A phenylalanine on a loop of MraZ, a transcriptional regulator from Marinilabiliaceae, sits surrounded by side chains of the starting nanobody. Binding effects here, like the structures behind them, are inferred by computation rather than observed.

Target: MVTFIGDFECKADAKGRIVLPAAFKKSVGQEEWRFVVRKDLFEKCLVLYPYAYWEEELVNLRQKLNPYKREHKQFLRDFFRASAEISLDGNGRFLIPRRLMDQVEANREVMLVGVDRYIELWSREVYLTMSDNPDVLAGQAEALLGNPKTD

Starting nanobody: EVQLQASGGGFVQPGGSLRLSCAASGSTSSLYAVGWFRQAPGKEREFVSAIIWFLGDTSYYADSVKGRFTISRDNSKNTVYLQMNSLRAEDTATYYCAPLIRIGGFVLPAYWGQGTQVTVSS

Numbering is sequential along each chain, and every swap is in the binder. The phenylalanine is target F42, which with neighboring L41 meets the binder's framework, CDR2 and CDR3. CDR3 also reaches across target strands to helix residues W54, F75 and F79. Each trial is compared with the working design, the best so far.

Problem: What comes of L55I and F106Y? CDR2's L55 grazes target L144, while CDR3's F106 lies against target V36, R38, V47, Y49, W54 and F79.

Solution: The pair is predicted to weaken binding. I55 meets target L145, and Y106 keeps those neighbors while hydrogen-bonding to the backbone of V36 and V47. The bonds may not repay burying a hydroxyl, though either swap could be responsible.

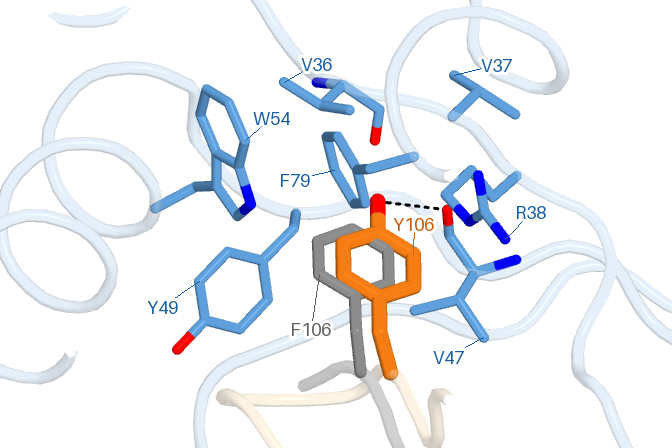
F106Y near target V36, V47 and W54, with the old side chain gray, the new orange and target residues blue. Each close-up shows one of several predicted models, with close polar atoms joined by dashes; only those that persist from model to model count as bonds in the text.

Problem: What about L55D with V107T, where CDR3's V107 touches target L41 and F42?

Solution: This is computed to be favorable and becomes the working design. T107, shaped like valine, keeps both contacts, while D55 sits near the like charge of target E142. These contacts do not explain the gain.

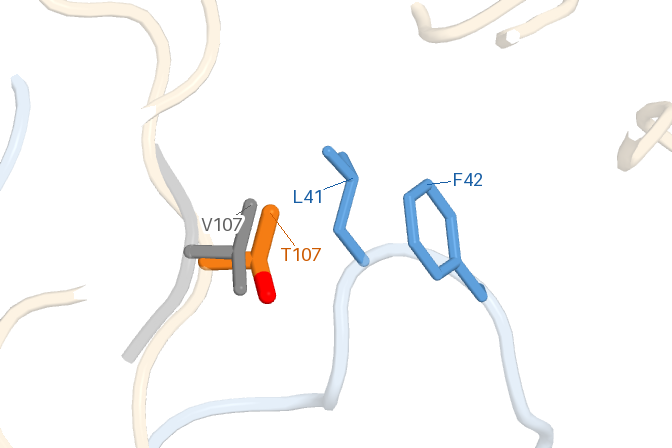
V107T beside target L41 and F42.

Problem: CDR2's F54 rests on target G146 and N147. How does F54D fare?

Solution: The swap is predicted to strengthen binding and is kept. D54 has no lasting contact, but the pose shifts: binder E1 meets target K69, and binder V2 touches Y68 and forms a backbone hydrogen bond with P67. Releasing the target's tail may allow better seating.

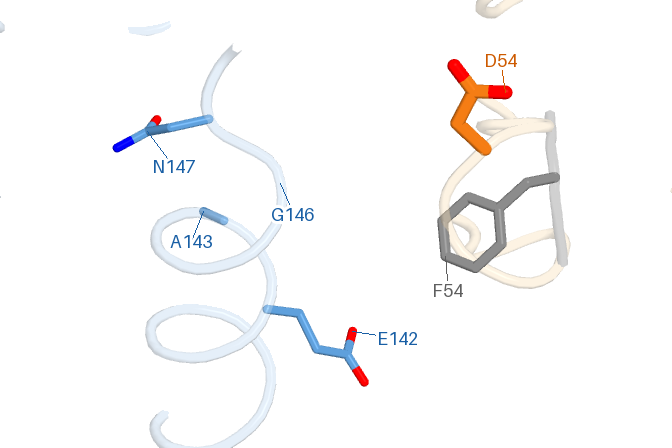
F54D with target E142, G146 and N147.

Problem: In CDR3, I101 touches target L65 and F75, and G104's backbone hydrogen-bonds to target E57. What do I101E and G104I do?

Solution: They are predicted to be strongly deleterious, and no reliable pose emerges. A charge against hydrophobic residues, or bulk replacing a flexible glycine, could be the cause.

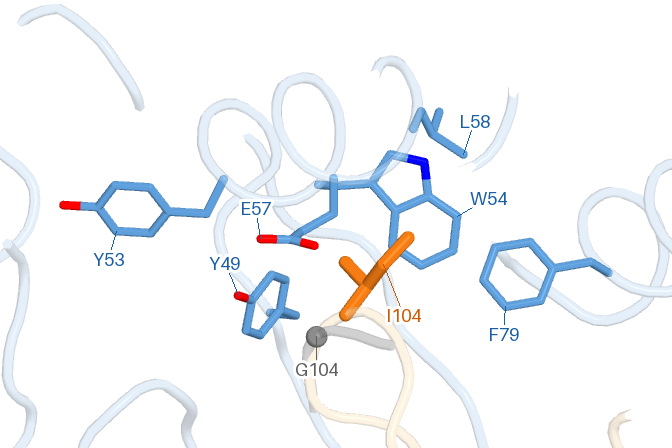
G104I near target Y49, W54 and E57.

Problem: Consider T58V, T107D and P109G. CDR2's T58 brushes target E142, T107 contacts target L41 and F42, and CDR3's P109 skims target R70 and F75. What follows?

Solution: The variant is far inferior by the score, its placement uncertain. The hydrophobic pair may accept threonine but not a charge, and glycine may loosen the loop.

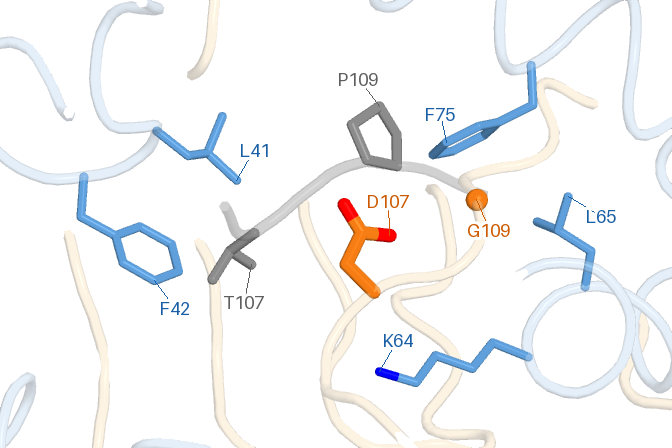
T107D and P109G laid onto the earlier pose, near target L41, F42 and F75.

Problem: What of R102T, L108M and Y111L in CDR3? R102 hydrogen-bonds to target K64 and Y118 and touches P148; L108 meets target R38, F75 and F79; Y111 meets target Y68.

Solution: Binding is predicted to weaken sharply. T102 loses steady contact, M108 loses R38, and L111 moves to target H72. The pose shifts and binder E1 and V2 let go, so several losses probably add up.

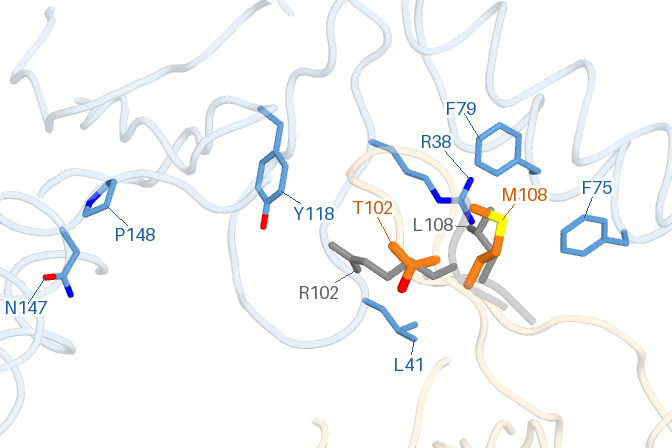
L108M and R102T with target R38, F75, F79 and Y118.

Problem: CDR3's P99 rests on target Y68, and F106 spans the strands and helices. How do P99E and F106Q compare?

Solution: They are computed to be highly unfavorable. In a shifted pose, E99 has no stable partner. Q106 hydrogen-bonds to target Y118 but retains only V47 and Y49 of its old neighbors, suggesting that glutamine fills this pocket poorly.

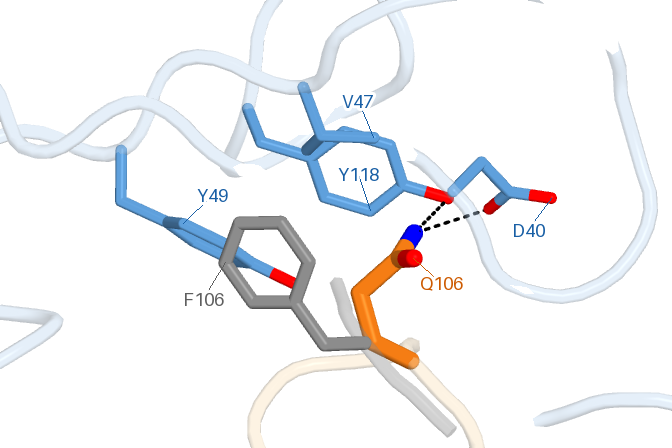
F106Q near target V47, Y49 and Y118, with the old binder laid onto the new pose.

Problem: What happens with I101L and F106L, at the residues touching target L65 and F75 and filling that pocket?

Solution: A large loss of binding is predicted. The pose moves, L101 loses target L65, and L106 loses V36, W54 and F79 despite a new backbone hydrogen bond to Y49. Hydrophobicity without the right size and shape seems insufficient.

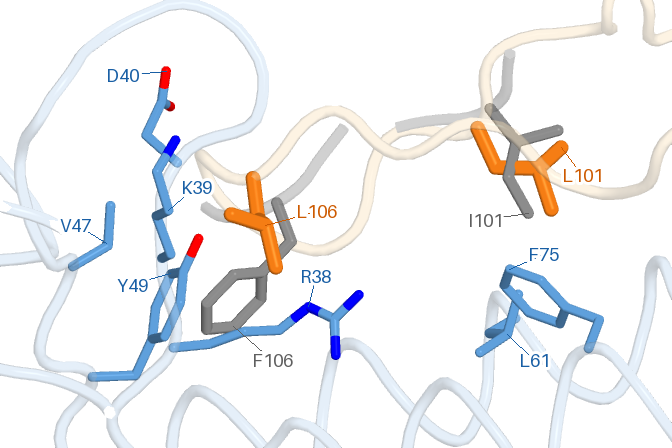
F106L and I101L with target R38, V47, Y49 and F75.

Problem: CDR3's L100 touches target L41 and F42, and L108 touches target R38, F75 and F79. What do L100I and L108A bring?

Solution: The result is inferior by the score. I100 keeps both partners, but A108 loses R38. The binder shifts, gaining contacts on target L41 and F42 while its E1 and V2 detach, perhaps a poor trade.

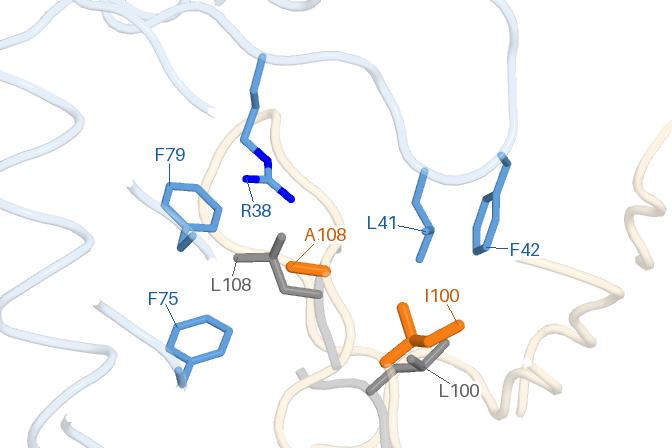
L108A and L100I near target R38, L41, F42 and F75.

Problem: What about T58I, beside target E142, with R102L, at the arginine bonded to target K64 and Y118?

Solution: These are predicted to be deleterious. Neither new residue holds a contact, and binder I52 leaves target F42. Leucine cannot make arginine's side-chain hydrogen bond, which may contribute.

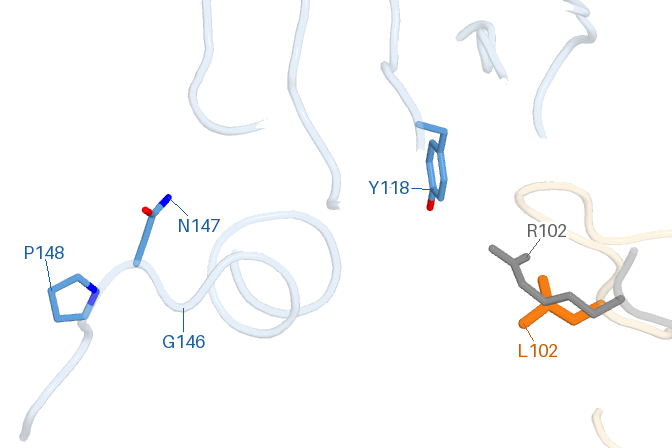
R102L near target Y118 and P148.

Problem: Take I101P, L108I and A110S in CDR3. I101 and L108 share target F75, while A110 touches target Y68 and hydrogen-bonds through its backbone to R70. How do they fare?

Solution: The set is computed to be very unfavorable, with no dependable pose. Proline or a branched isoleucine might distort the loop over F75.

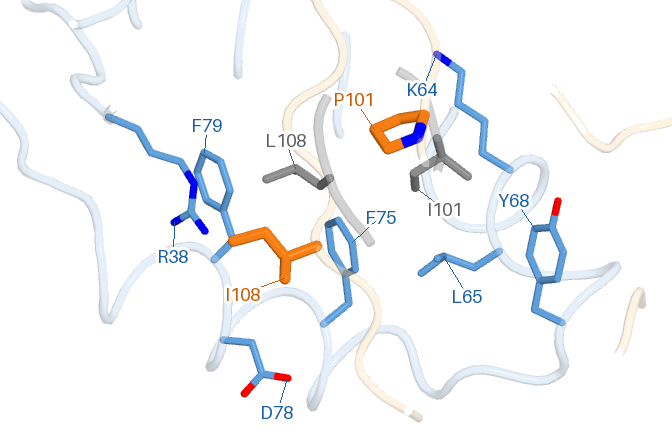
I101P and L108I laid onto the earlier pose, near target L65, F75 and F79.

Problem: CDR3's G105 only skims target V47, Y49 and Y118, F106 occupies the pocket, and L108 meets target R38, F75 and F79. What do G105P, F106W and L108A do?

Solution: Together they are predicted to be beneficial, and all are carried forward. P105 settles against its three neighbors. W106 keeps the pocket contacts except F79 and hydrogen-bonds to R38's backbone. The pose shifts, releasing binder E1 and V2, and binder I103 joins A108 on target F79. Fuller packing on the strands may explain the gain, though no swap is isolated.

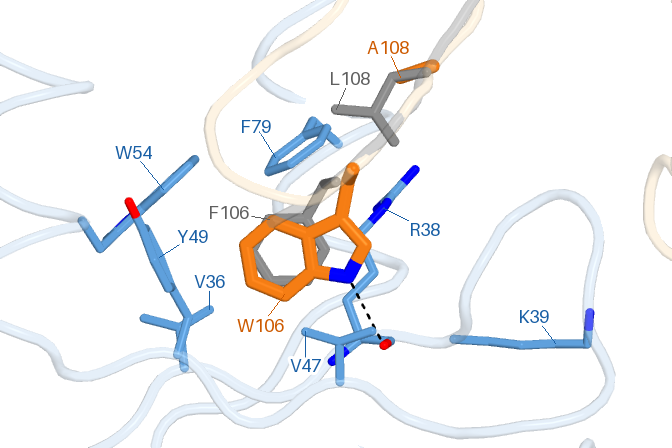
F106W and L108A with target R38, Y49, W54 and F79.

Problem: CDR3's I103 contacts target W54, L61, F75 and F79, and W106 fills the pocket. What follows from I103V and W106P?

Solution: Predicted binding weakens greatly, and the pose becomes unreliable. Both side chains shrink, probably stripping hydrophobic surface from the interface's core.

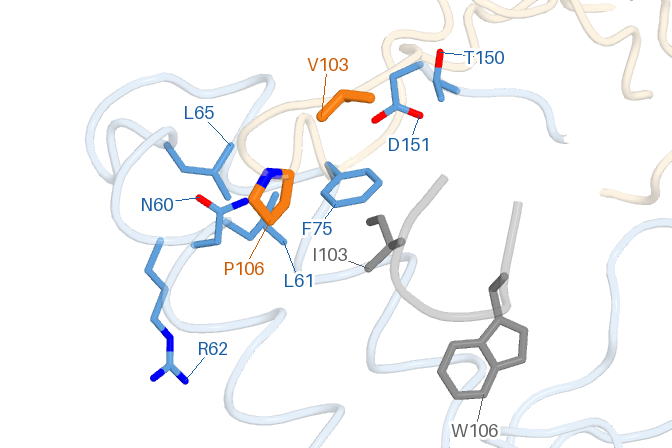
W106P and I103V laid onto the earlier pose, near target L61, L65 and F75.

Problem: CDR1's Y32 and CDR3's R102 now lack steady contacts, and G104 grazes target Y49 and E57. What about Y32I, R102L and G104N?

Solution: This combination is far inferior by the score and cannot be placed with confidence. Lost contacts explain little; the loop may need glycine at 104.

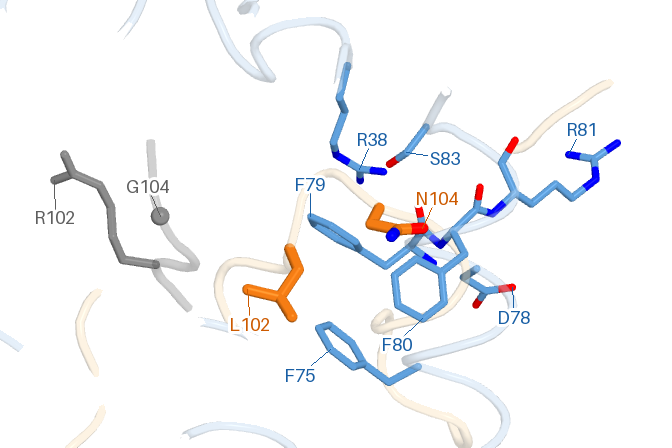
R102L and G104N laid onto the earlier pose, near target F75, D78 and F79.

Problem: How does Y32F fare alone, at that noncontacting CDR1 position?

Solution: It is predicted to be neutral and is not kept. F32 also stays clear of the target, so the hydroxyl appears dispensable.

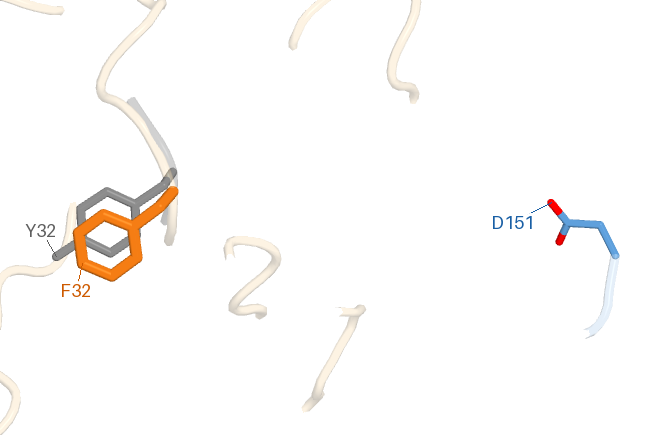
Y32F with target D151.

Problem: What do Y32K, A50V and W53Q do? CDR2's A50 touches target F42, while Y32 and CDR2's W53 have no regular partner.

Solution: They are predicted to weaken binding markedly. V50 still meets F42, but binder I52 loses it, and binder D63 loses its salt bridge to target K44. Valine may crowd F42, or the lost aromatics may have supported the loops.

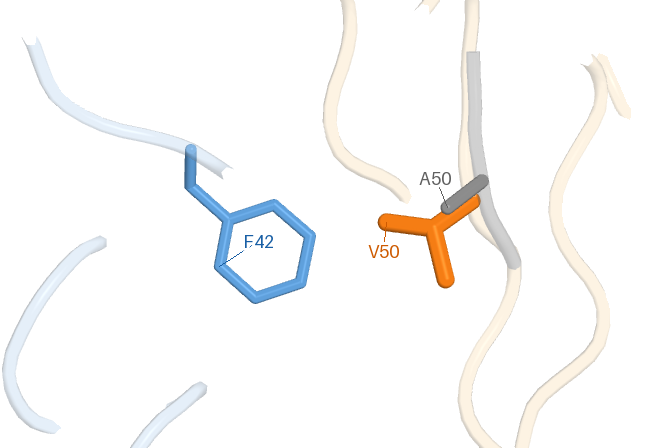
A50V beside target F42.

The best design carries F54D, L55D, G105P, F106W, V107T and L108A. It is far superior to the start by the score, with a confidently predicted interface.

Final nanobody: EVQLQASGGGFVQPGGSLRLSCAASGSTSSLYAVGWFRQAPGKEREFVSAIIWDDGDTSYYADSVKGRFTISRDNSKNTVYLQMNSLRAEDTATYYCAPLIRIGPWTAPAYWGQGTQVTVSS

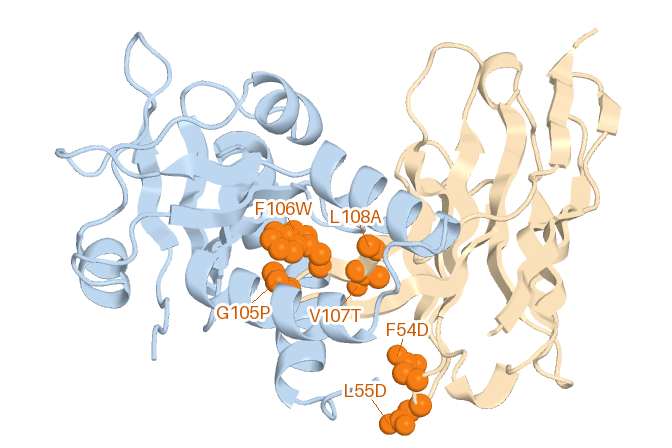
The final complex, target pale blue and binder pale orange, with changed side chains as orange spheres.

The predictions favor surrounding target L41 and F42 with binder F37, F47, a small A50, I52, Y60, L100 and an uncharged T107. They favor tryptophan at binder 106 in the pocket by target R38, Y49 and W54, together with proline at 105 and alanine at 108, and isoleucines at 101 and 103 against the target's helices. At the rim, binder E44 and D63 pair with target R99 and K44, binder W112 hydrogen-bonds to target D78, and aspartate is preferred to phenylalanine at binder 54. Judging from combined swaps, they disfavor charge at binder 101 or 107, smaller residues at 106, and replacing G104.